Side-chain substitutions in a minibinder against a DUF7674 domain-containing protein

The target was a DUF7674 domain-containing protein from Dehalogenimonas etheniformans.

Target sequence: MTYSEVISNFLISFPEFIEKAKLEETWWNPEKGDEPLLGVFFEDVVFPQMLESIKNKQNPELVKRLFEYFEDLIKAPVPFIREELRTSIMEAFGNDKIILRKARDLMGPESIKLSHEAEKSLGRE

Starting binder sequence: MFTREKIKELLEELDEIQKDLEEIKKSDDPAIRKQAKILLNSLEKAREKVLPIFRKYRDEFEEFSKEELRELRRGIRIKKYYEPLKKYIAKQ

Backbone model:
């Protein structure tokens, strides 16, 4: 799987995000051959649902599958992907310490490591 | 919190990053070239959203809408999303 294939691969696994991905098309226009930054896609399309689900204790199986997907993506040998997830999703979870604690309970070991790296890089830890 | 001066600084930072990326996209490494082109496209889109906000508040001070704040925060994130490319280049 290449960097360029990540979004389409994600949407096959999580088709419930297709409509929101379309709403964010100003950053992503496949008809023009645009390839959006993965950080933009995940932070603008996926993260808000994760945040709301964690806050409201809703859709726990979806949230679990999303964290499992990110754990696998962090481990994938794809250039840039790990650091883009650090600077997007992981930093976004850290904006609220209560949310971060809850999110870390759902993270795998590589996601937890990356979350700590994000917080240290921002001077939060 | 965004001020008009911080939005001006954001636009200047985007210009600096654009200059860096124009050189980086000439790299011999195909992954670096492609990532630089992706970043340049995203930077262009960010400028298209931020510049009208800066122009709207040029002579007046008003609170930014939720949508304007979202676009300003997206613009700032280009600097963050440039970090992975810089780190990858430094490792080569």
């Amino acid at each position: 799987m290449t960097y360029s294939e990540v979004i389409s691969n994600f949407l096959i696994s999580f088709p419930e995000f297709i409509e929101k991905a379309k709403l964010e098309e100003t950053w992503w226009n496949p008809e023009k051959g645009d390839e959006p930054l993965l950080g933009v896609f995940f932070e603008d399309v996926v993260f808000p649902q994760m945040l709301e689900s964690i806050k409201n204790k809703q859709n726990p199986e979806l949230v679990k599958r999303l964290f499992e997907y990110f754990e696998d993506l962090i481990k994938a040998p794809v250039p840039f992907i790990r650091e883009e997830l650090r600077t997007s999703i992981m930093e976004a979870f850290g904006n609220d310490k209560i949310i971060l604690r809850k999110a870390r309970d759902l993270m795998g070991p590589e996601s937890i490591k990356l979350s700590h790296e994000a917080e240290k890089s921002l001077g939060r830890e | 919190m965004f001020t008009r001066e911080k939005i001006k600084e954001l636009l200047e930072e985007l210009d600096e990053i654009q200059k860096d990326l124009e050189e980086i996209k000439k790299s011999d490494d195909p992954a670096i070239r492609k990532q630089a082109k992706i970043l340049l496209n995203s930077l262009e889109k960010a400028r298209e959203k931020v510049l009208p906000i800066f122009r709207k508040y040029r002579d007046e001070f008003e609170e930014f809408s939720k949508e304007e704040l979202r676009e300003l925060r997206r613009g700032i994130r280009i600097k963050k999303y440039y970090e992975p490319l810089k780190k990858y280049i430094a490792k080569q």

All structures and binding outcomes described here came from computation, and none was measured.

The first step introduced Gln35Leu in the binder's second helix and Tyr81Arg in its third. Gln35 had hydrogen-bonded to target Tyr3 and Glu84, while Tyr81 lay against target Leu37, Gly39 and Val40 and bonded to Glu43. Predicted binding was much weaker than for the starting design, which remained the baseline. Leu35 could not form hydrogen bonds, and Arg81, despite a salt bridge to target Glu84, left Gly39 and Glu43. A flexible, charged chain probably suited this partly nonpolar patch less well than a ring.

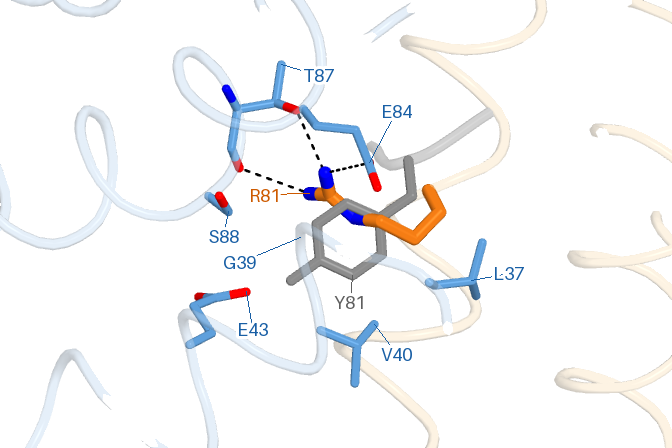
Tyr81Arg near target Leu37, Val40 and Glu84, with the old side chain gray, the new one orange and target residues blue. Here and below, any dashes link polar atoms that lie close in one sampled model; the discussion ignores those that don't recur across predictions.

The second step paired Ala31Val, beside target Phe80, with Arg77Ile, at a third-helix position that formed salt bridges with target Glu43 and Asp44. Computed binding went down sharply. Val31 additionally reached target Pro79, but Ile77 only rested against Glu43, and leaving those acids without their positive partner was a plausible cost.

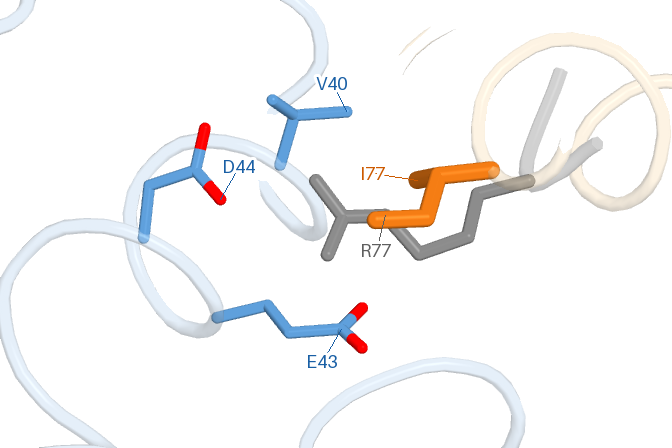
Arg77Ile beside target Glu43 and Asp44.

Next came Lys34Asn, Ile38Leu, Arg70Lys and Arg77Lys. On the target, Lys34 had bonded to Ser4 and Glu35, Ile38 had touched Tyr3, Glu35 and Leu37, Arg70 had paired with Glu24, and Arg77 with Glu43 and Asp44. The result was a predicted loss. Lys70 kept its salt bridge, but Asn34 made no lasting contact, Leu38 lost Leu37 and Lys77 lost Asp44, suggesting that even conservative replacements lacked the necessary reach or shape.

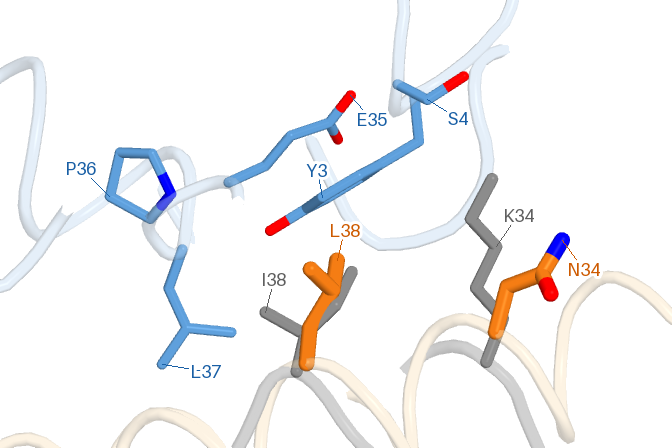
Ile38Leu and Lys34Asn near target Tyr3, Ser4, Glu35 and Leu37.

The fourth step combined Gln35Tyr, at the hydrogen bonds to target Tyr3 and Glu84, with Lys80His, where the lysine lay along target Thr87 and paired with Glu91. The modelled interaction got weaker. Tyr35 spread across target Tyr3, Leu37, Phe80 and Glu84, whereas His80 only grazed Thr87. The missing salt bridge may have outweighed any benefit from the ring.

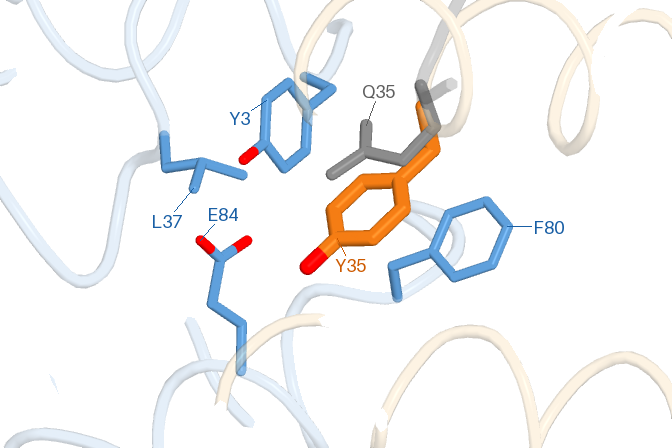
Gln35Tyr among target Tyr3, Leu37, Phe80 and Glu84.

Ala31Ser, Lys34Arg, Ala46Asn and Ile78Tyr followed. Ala31 had touched target Phe80, Lys34 had bonded to target Ser4 and Glu35, and Ala46 and Ile78 had both met target Trp27. The set was predicted to destabilize the complex greatly. The binder could not be placed reliably, so crowding around Trp27 was only a conjecture.

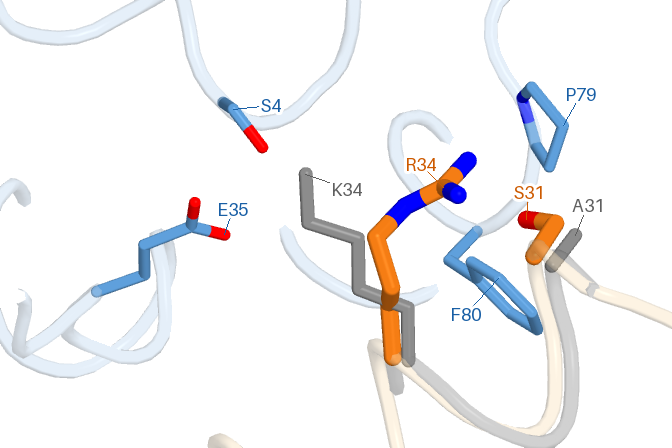
Lys34Arg and Ala31Ser laid onto the earlier pose, near target Ser4, Glu35 and Phe80.

The sixth step joined Gln35Tyr to Lys66Glu, Arg74Phe and Tyr88Lys in the third helix. Gln35 had bonded to target Tyr3 and Glu84, and Lys66 had no stable partner. Arg74 had touched target Trp27 and paired with Glu24 and Asp44, and Tyr88 had rested on target Phe80. Predicted binding was stronger, and all four substitutions entered the baseline. Tyr35 again covered its broad patch, Phe74 settled against target Trp27 and Val40, Lys88 stayed on Phe80, and Glu66 remained unengaged. Burying nonpolar surface under two new rings probably repaid the lost polar bonds, although no substitution was tested alone.

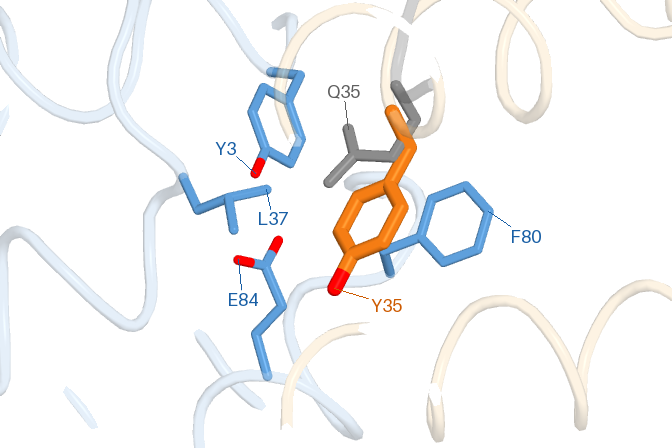
Gln35Tyr with target Tyr3, Leu37, Phe80 and Glu84.

The new baseline then received Ala31Val, Lys34Asn, Leu39Glu and Arg70Glu. On the target, Ala31 now touched Pro79, Lys34 held Ser4 and Glu35, Leu39 met Leu37, and Arg70 bonded to Glu24 and Thr26. A large predicted loss followed, with no dependable binding arrangement. Removing two positive charges and adding two negative ones plausibly repelled this acidic surface.

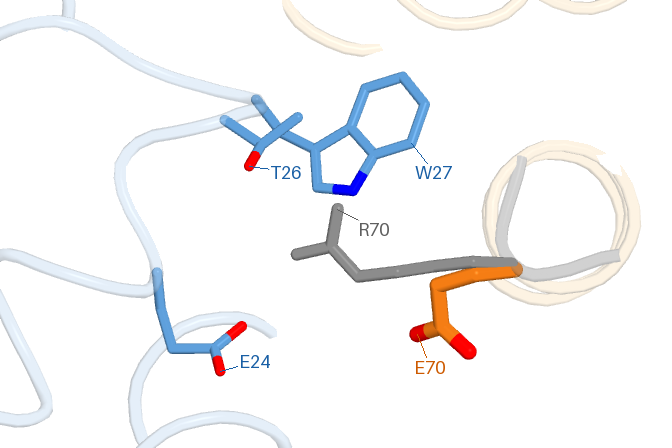
Arg70Glu laid onto the earlier pose, near target Glu24, Thr26 and Trp27.

In the eighth step, Lys45Tyr and Lys87Tyr replaced lysines that paired with target Asp34 and Glu83, respectively. Lys45 also touched target Trp27, and Lys87 lay near the like-charged target Arg86. Computed binding went down. The tyrosines leaned on Trp27 and Glu83, which apparently did not compensate for the salt bridges.

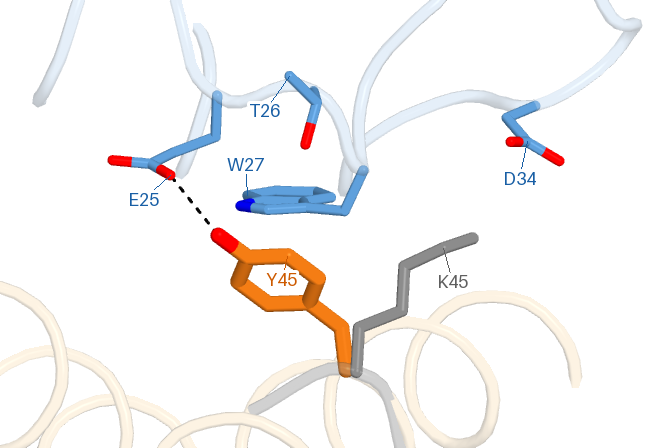
Lys45Tyr beside target Trp27 and Asp34.

Ala31Tyr and Lys49Leu altered second-helix residues that touched target Pro79 and Trp27, respectively. The modelled interaction became far weaker. Both new side chains kept the same partners, so the contacts offered little explanation.

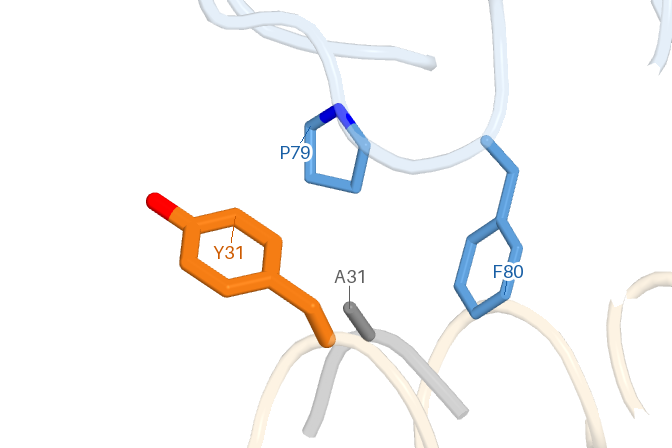
Ala31Tyr beside target Pro79 and Phe80.

The tenth step comprised Ala31Ser, Lys34Arg, Tyr35Met and Lys80Glu. The original residues had engaged, in order, target Pro79, Ser4 and Glu35, the patch around Tyr3 and Phe80, and Thr87 and Glu91. Predicted binding fell steeply, and the binder's position became uncertain. Placing an acid opposite target Glu91 and removing the ring at binder position 35 were both possible causes.

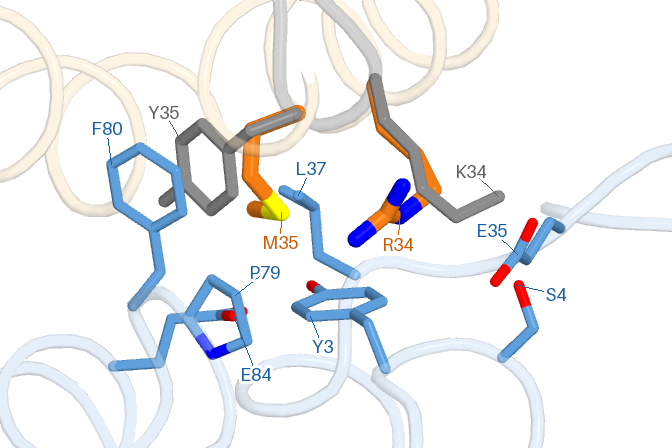
Lys34Arg and Tyr35Met laid onto the earlier pose, near target Tyr3, Glu35 and Phe80.

Ile38Leu and Arg77Lys were then tried as a pair. Ile38 had fitted against target Tyr3, Glu35, Pro36 and Leu37, and Arg77 had bridged target Glu43 and Asp44. The pair was predicted to destabilize the complex substantially. Leu38 lost Pro36, and Lys77 touched Val40 but paired only with Asp44. Arginine's broad charged group seemed better able to span both acids.

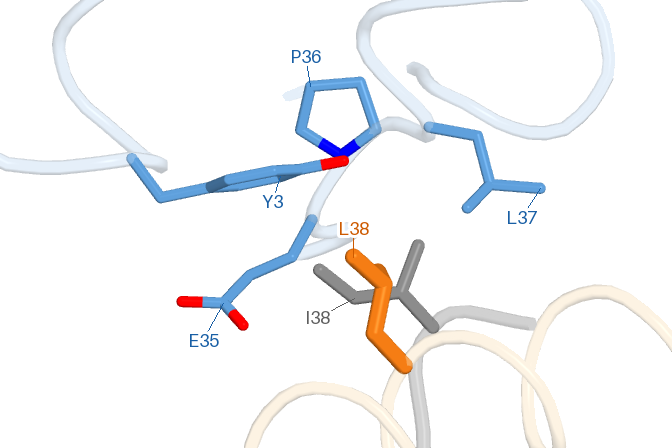
Ile38Leu among target Tyr3, Glu35, Pro36 and Leu37.

The twelfth step made Lys49Ile, against target Trp27, and Leu85Met, against target Phe80. Computed binding dropped markedly. Both contacts persisted, and although binder Arg77 lost its salt bridge to target Glu43, the cause remained unclear.

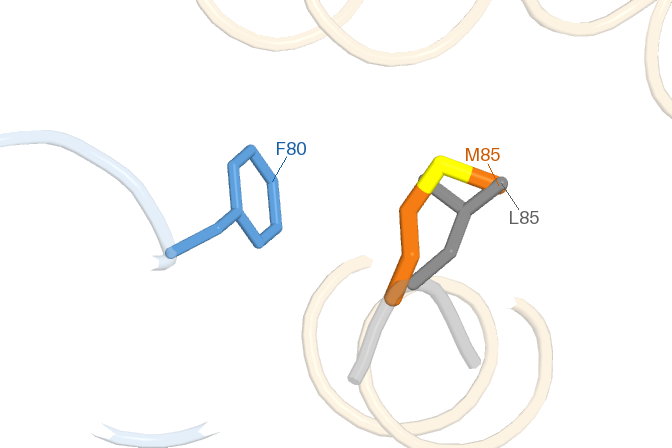
Leu85Met beside target Phe80.

Tyr35Phe and Lys80Asn came next. Tyr35 had covered target Tyr3, Leu37, Phe80 and Glu84, and Lys80 had bonded to the backbone of target Thr87 and paired with Glu91. Predicted binding was much weaker. Phe35 preserved the ring's contacts, while Asn80 scarcely reached either partner. This pointed toward the lysine, though a role for the tyrosine hydroxyl could not be excluded.

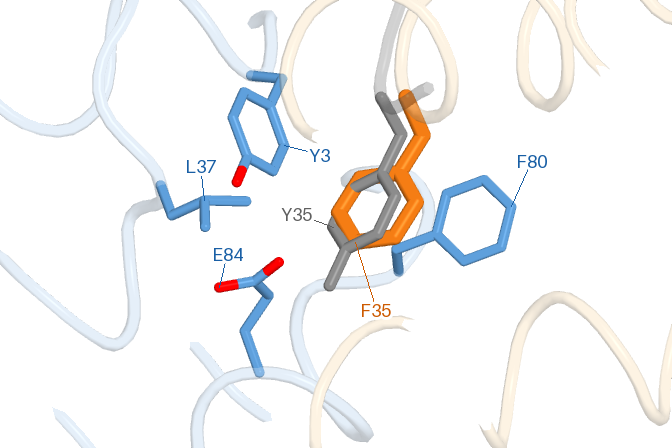
Tyr35Phe among target Tyr3, Leu37, Phe80 and Glu84.

The fourteenth step combined Ile38Leu and Arg77Lys with Asn41Phe and Pro84Leu. Ile38 had lain against target Tyr3 and the Glu35 to Leu37 loop, Arg77 had bridged target Glu43 and Asp44, Asn41 had bonded to target Asp34, and Pro84 had touched target Glu83. The predicted loss was large. Phe41 reached target Trp28 and Leu84 reached target Phe80, but the bond to Asp34 disappeared, Leu38 again lost Pro36, and Lys77 held only Glu43. The added nonpolar contact apparently could not offset these changes.

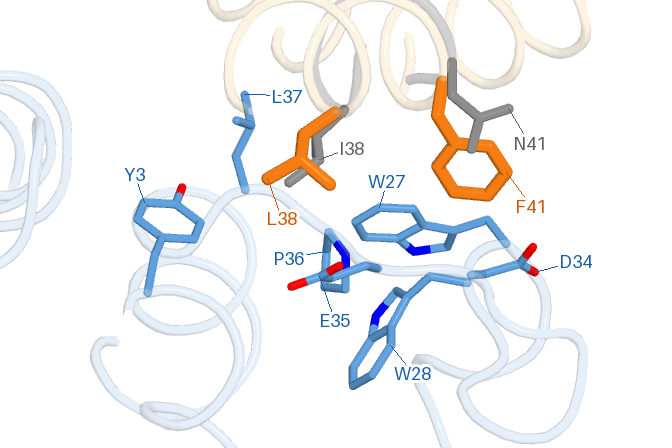
Ile38Leu and Asn41Phe near target Tyr3, Trp28, Asp34 and Leu37.

Ser42His and Pro84Met were applied to a second-helix serine without a persistent partner and a third-helix proline touching target Glu83. The modelled interaction got stronger, and both were carried into the baseline. His42 nestled against target Trp27, Pro36 and Leu37 and hydrogen-bonded to the Leu37 backbone, while Met84 extended over target Phe80, Glu83 and Glu84. Both probably filled unused space, and removing proline may also have steadied the helix.

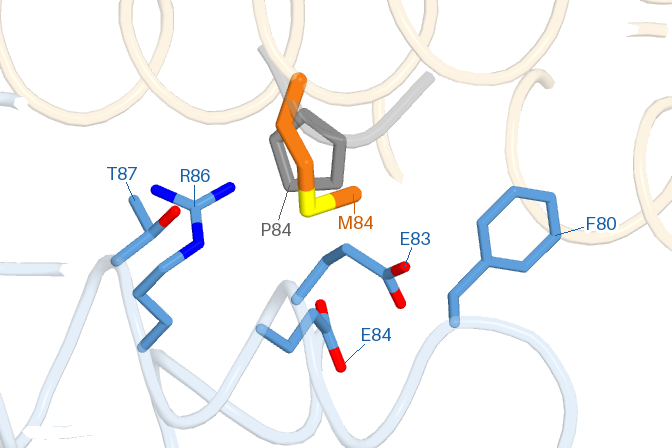
Pro84Met beside target Phe80, Glu83 and Glu84.

The sixteenth step tested Tyr35Gln and Phe74Tyr. Tyr35 had by then added a hydrogen bond to target Glu84 to its broad contact, and Phe74 lay on target Trp27 and Val40. Computed binding went down considerably. Gln35 bonded to target Tyr3 and Glu84 but lost Leu37, and Tyr74 kept the same neighbours. Reduced nonpolar coverage or a poorly accommodated hydroxyl could have been responsible.

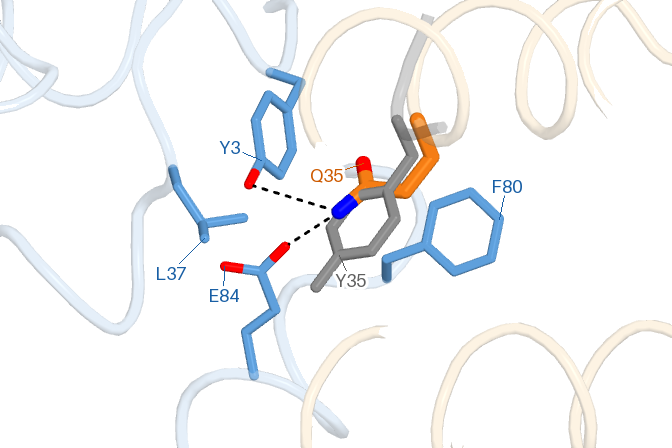
Tyr35Gln among target Tyr3, Leu37, Phe80 and Glu84.

Another step introduced His42Ile, Arg77Lys, Tyr81Asn and Lys88Phe. On the target, His42 had engaged Trp27, Pro36 and Leu37, Arg77 had held Glu43 and Asp44, Tyr81 had stretched from Leu37 to Thr87, and Lys88 had touched Phe80 and paired with Glu83. Predicted binding was far weaker. Ile42 lost Trp27 and the backbone bond, Lys77 lost Glu43, Asn81 retained only Leu37, and Phe88 gave up the salt bridge. The interface was probably thinned at several points together.

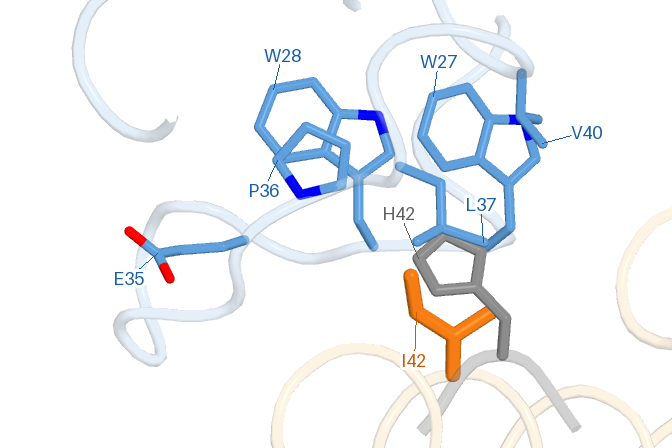
His42Ile near target Trp27, Pro36 and Leu37.

The best design was therefore that of the fifteenth step, carrying Gln35Tyr, Ser42His, Lys66Glu, Arg74Phe, Pro84Met and Tyr88Lys. Its interface was modelled with confidence, and its predicted binding was much stronger than at the start.

Final binder sequence: MFTREKIKELLEELDEIQKDLEEIKKSDDPAIRKYAKILLNHLEKAREKVLPIFRKYRDEFEEFSEEELRELRFGIRIKKYYEMLKKKIAKQ

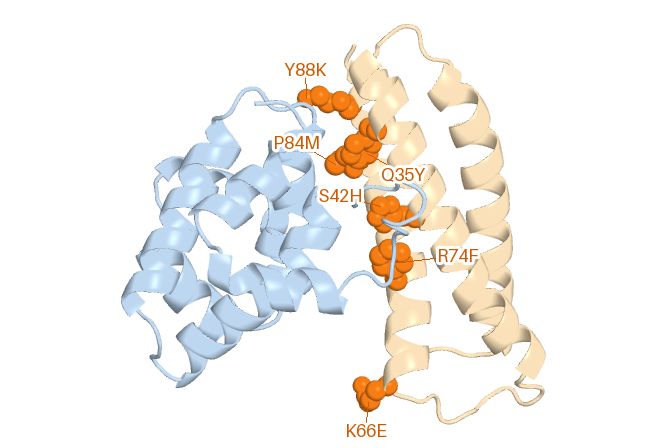
The final complex, with the target pale blue, the binder pale orange and side chains that differ from the start as orange spheres.

Overall, the predictions favored broad coverage of the target's exposed Tyr3, Trp27, Leu37, Val40 and Phe80. In the binder, this meant tyrosines at 35 and 81, phenylalanine at 74, isoleucine at 38, methionine at 84, and a histidine at 42 able to bond to the target backbone. Around these, they favored long, positive side chains: Lys34 for target Glu35, Arg77 for target Glu43 and Asp44, Lys80 for target Glu91, and Lys88 for target Glu83.

The changes to avoid, by the same predictions, were shortening or neutralizing the residues at 34, 77 and 80, placing acids opposite the target's acids, and removing the ring at 81. Every variant that replaced binder Ala31, Ile38 or Lys49 also lost predicted binding. Because substitutions were always made in groups, each of these preferences remained an inference.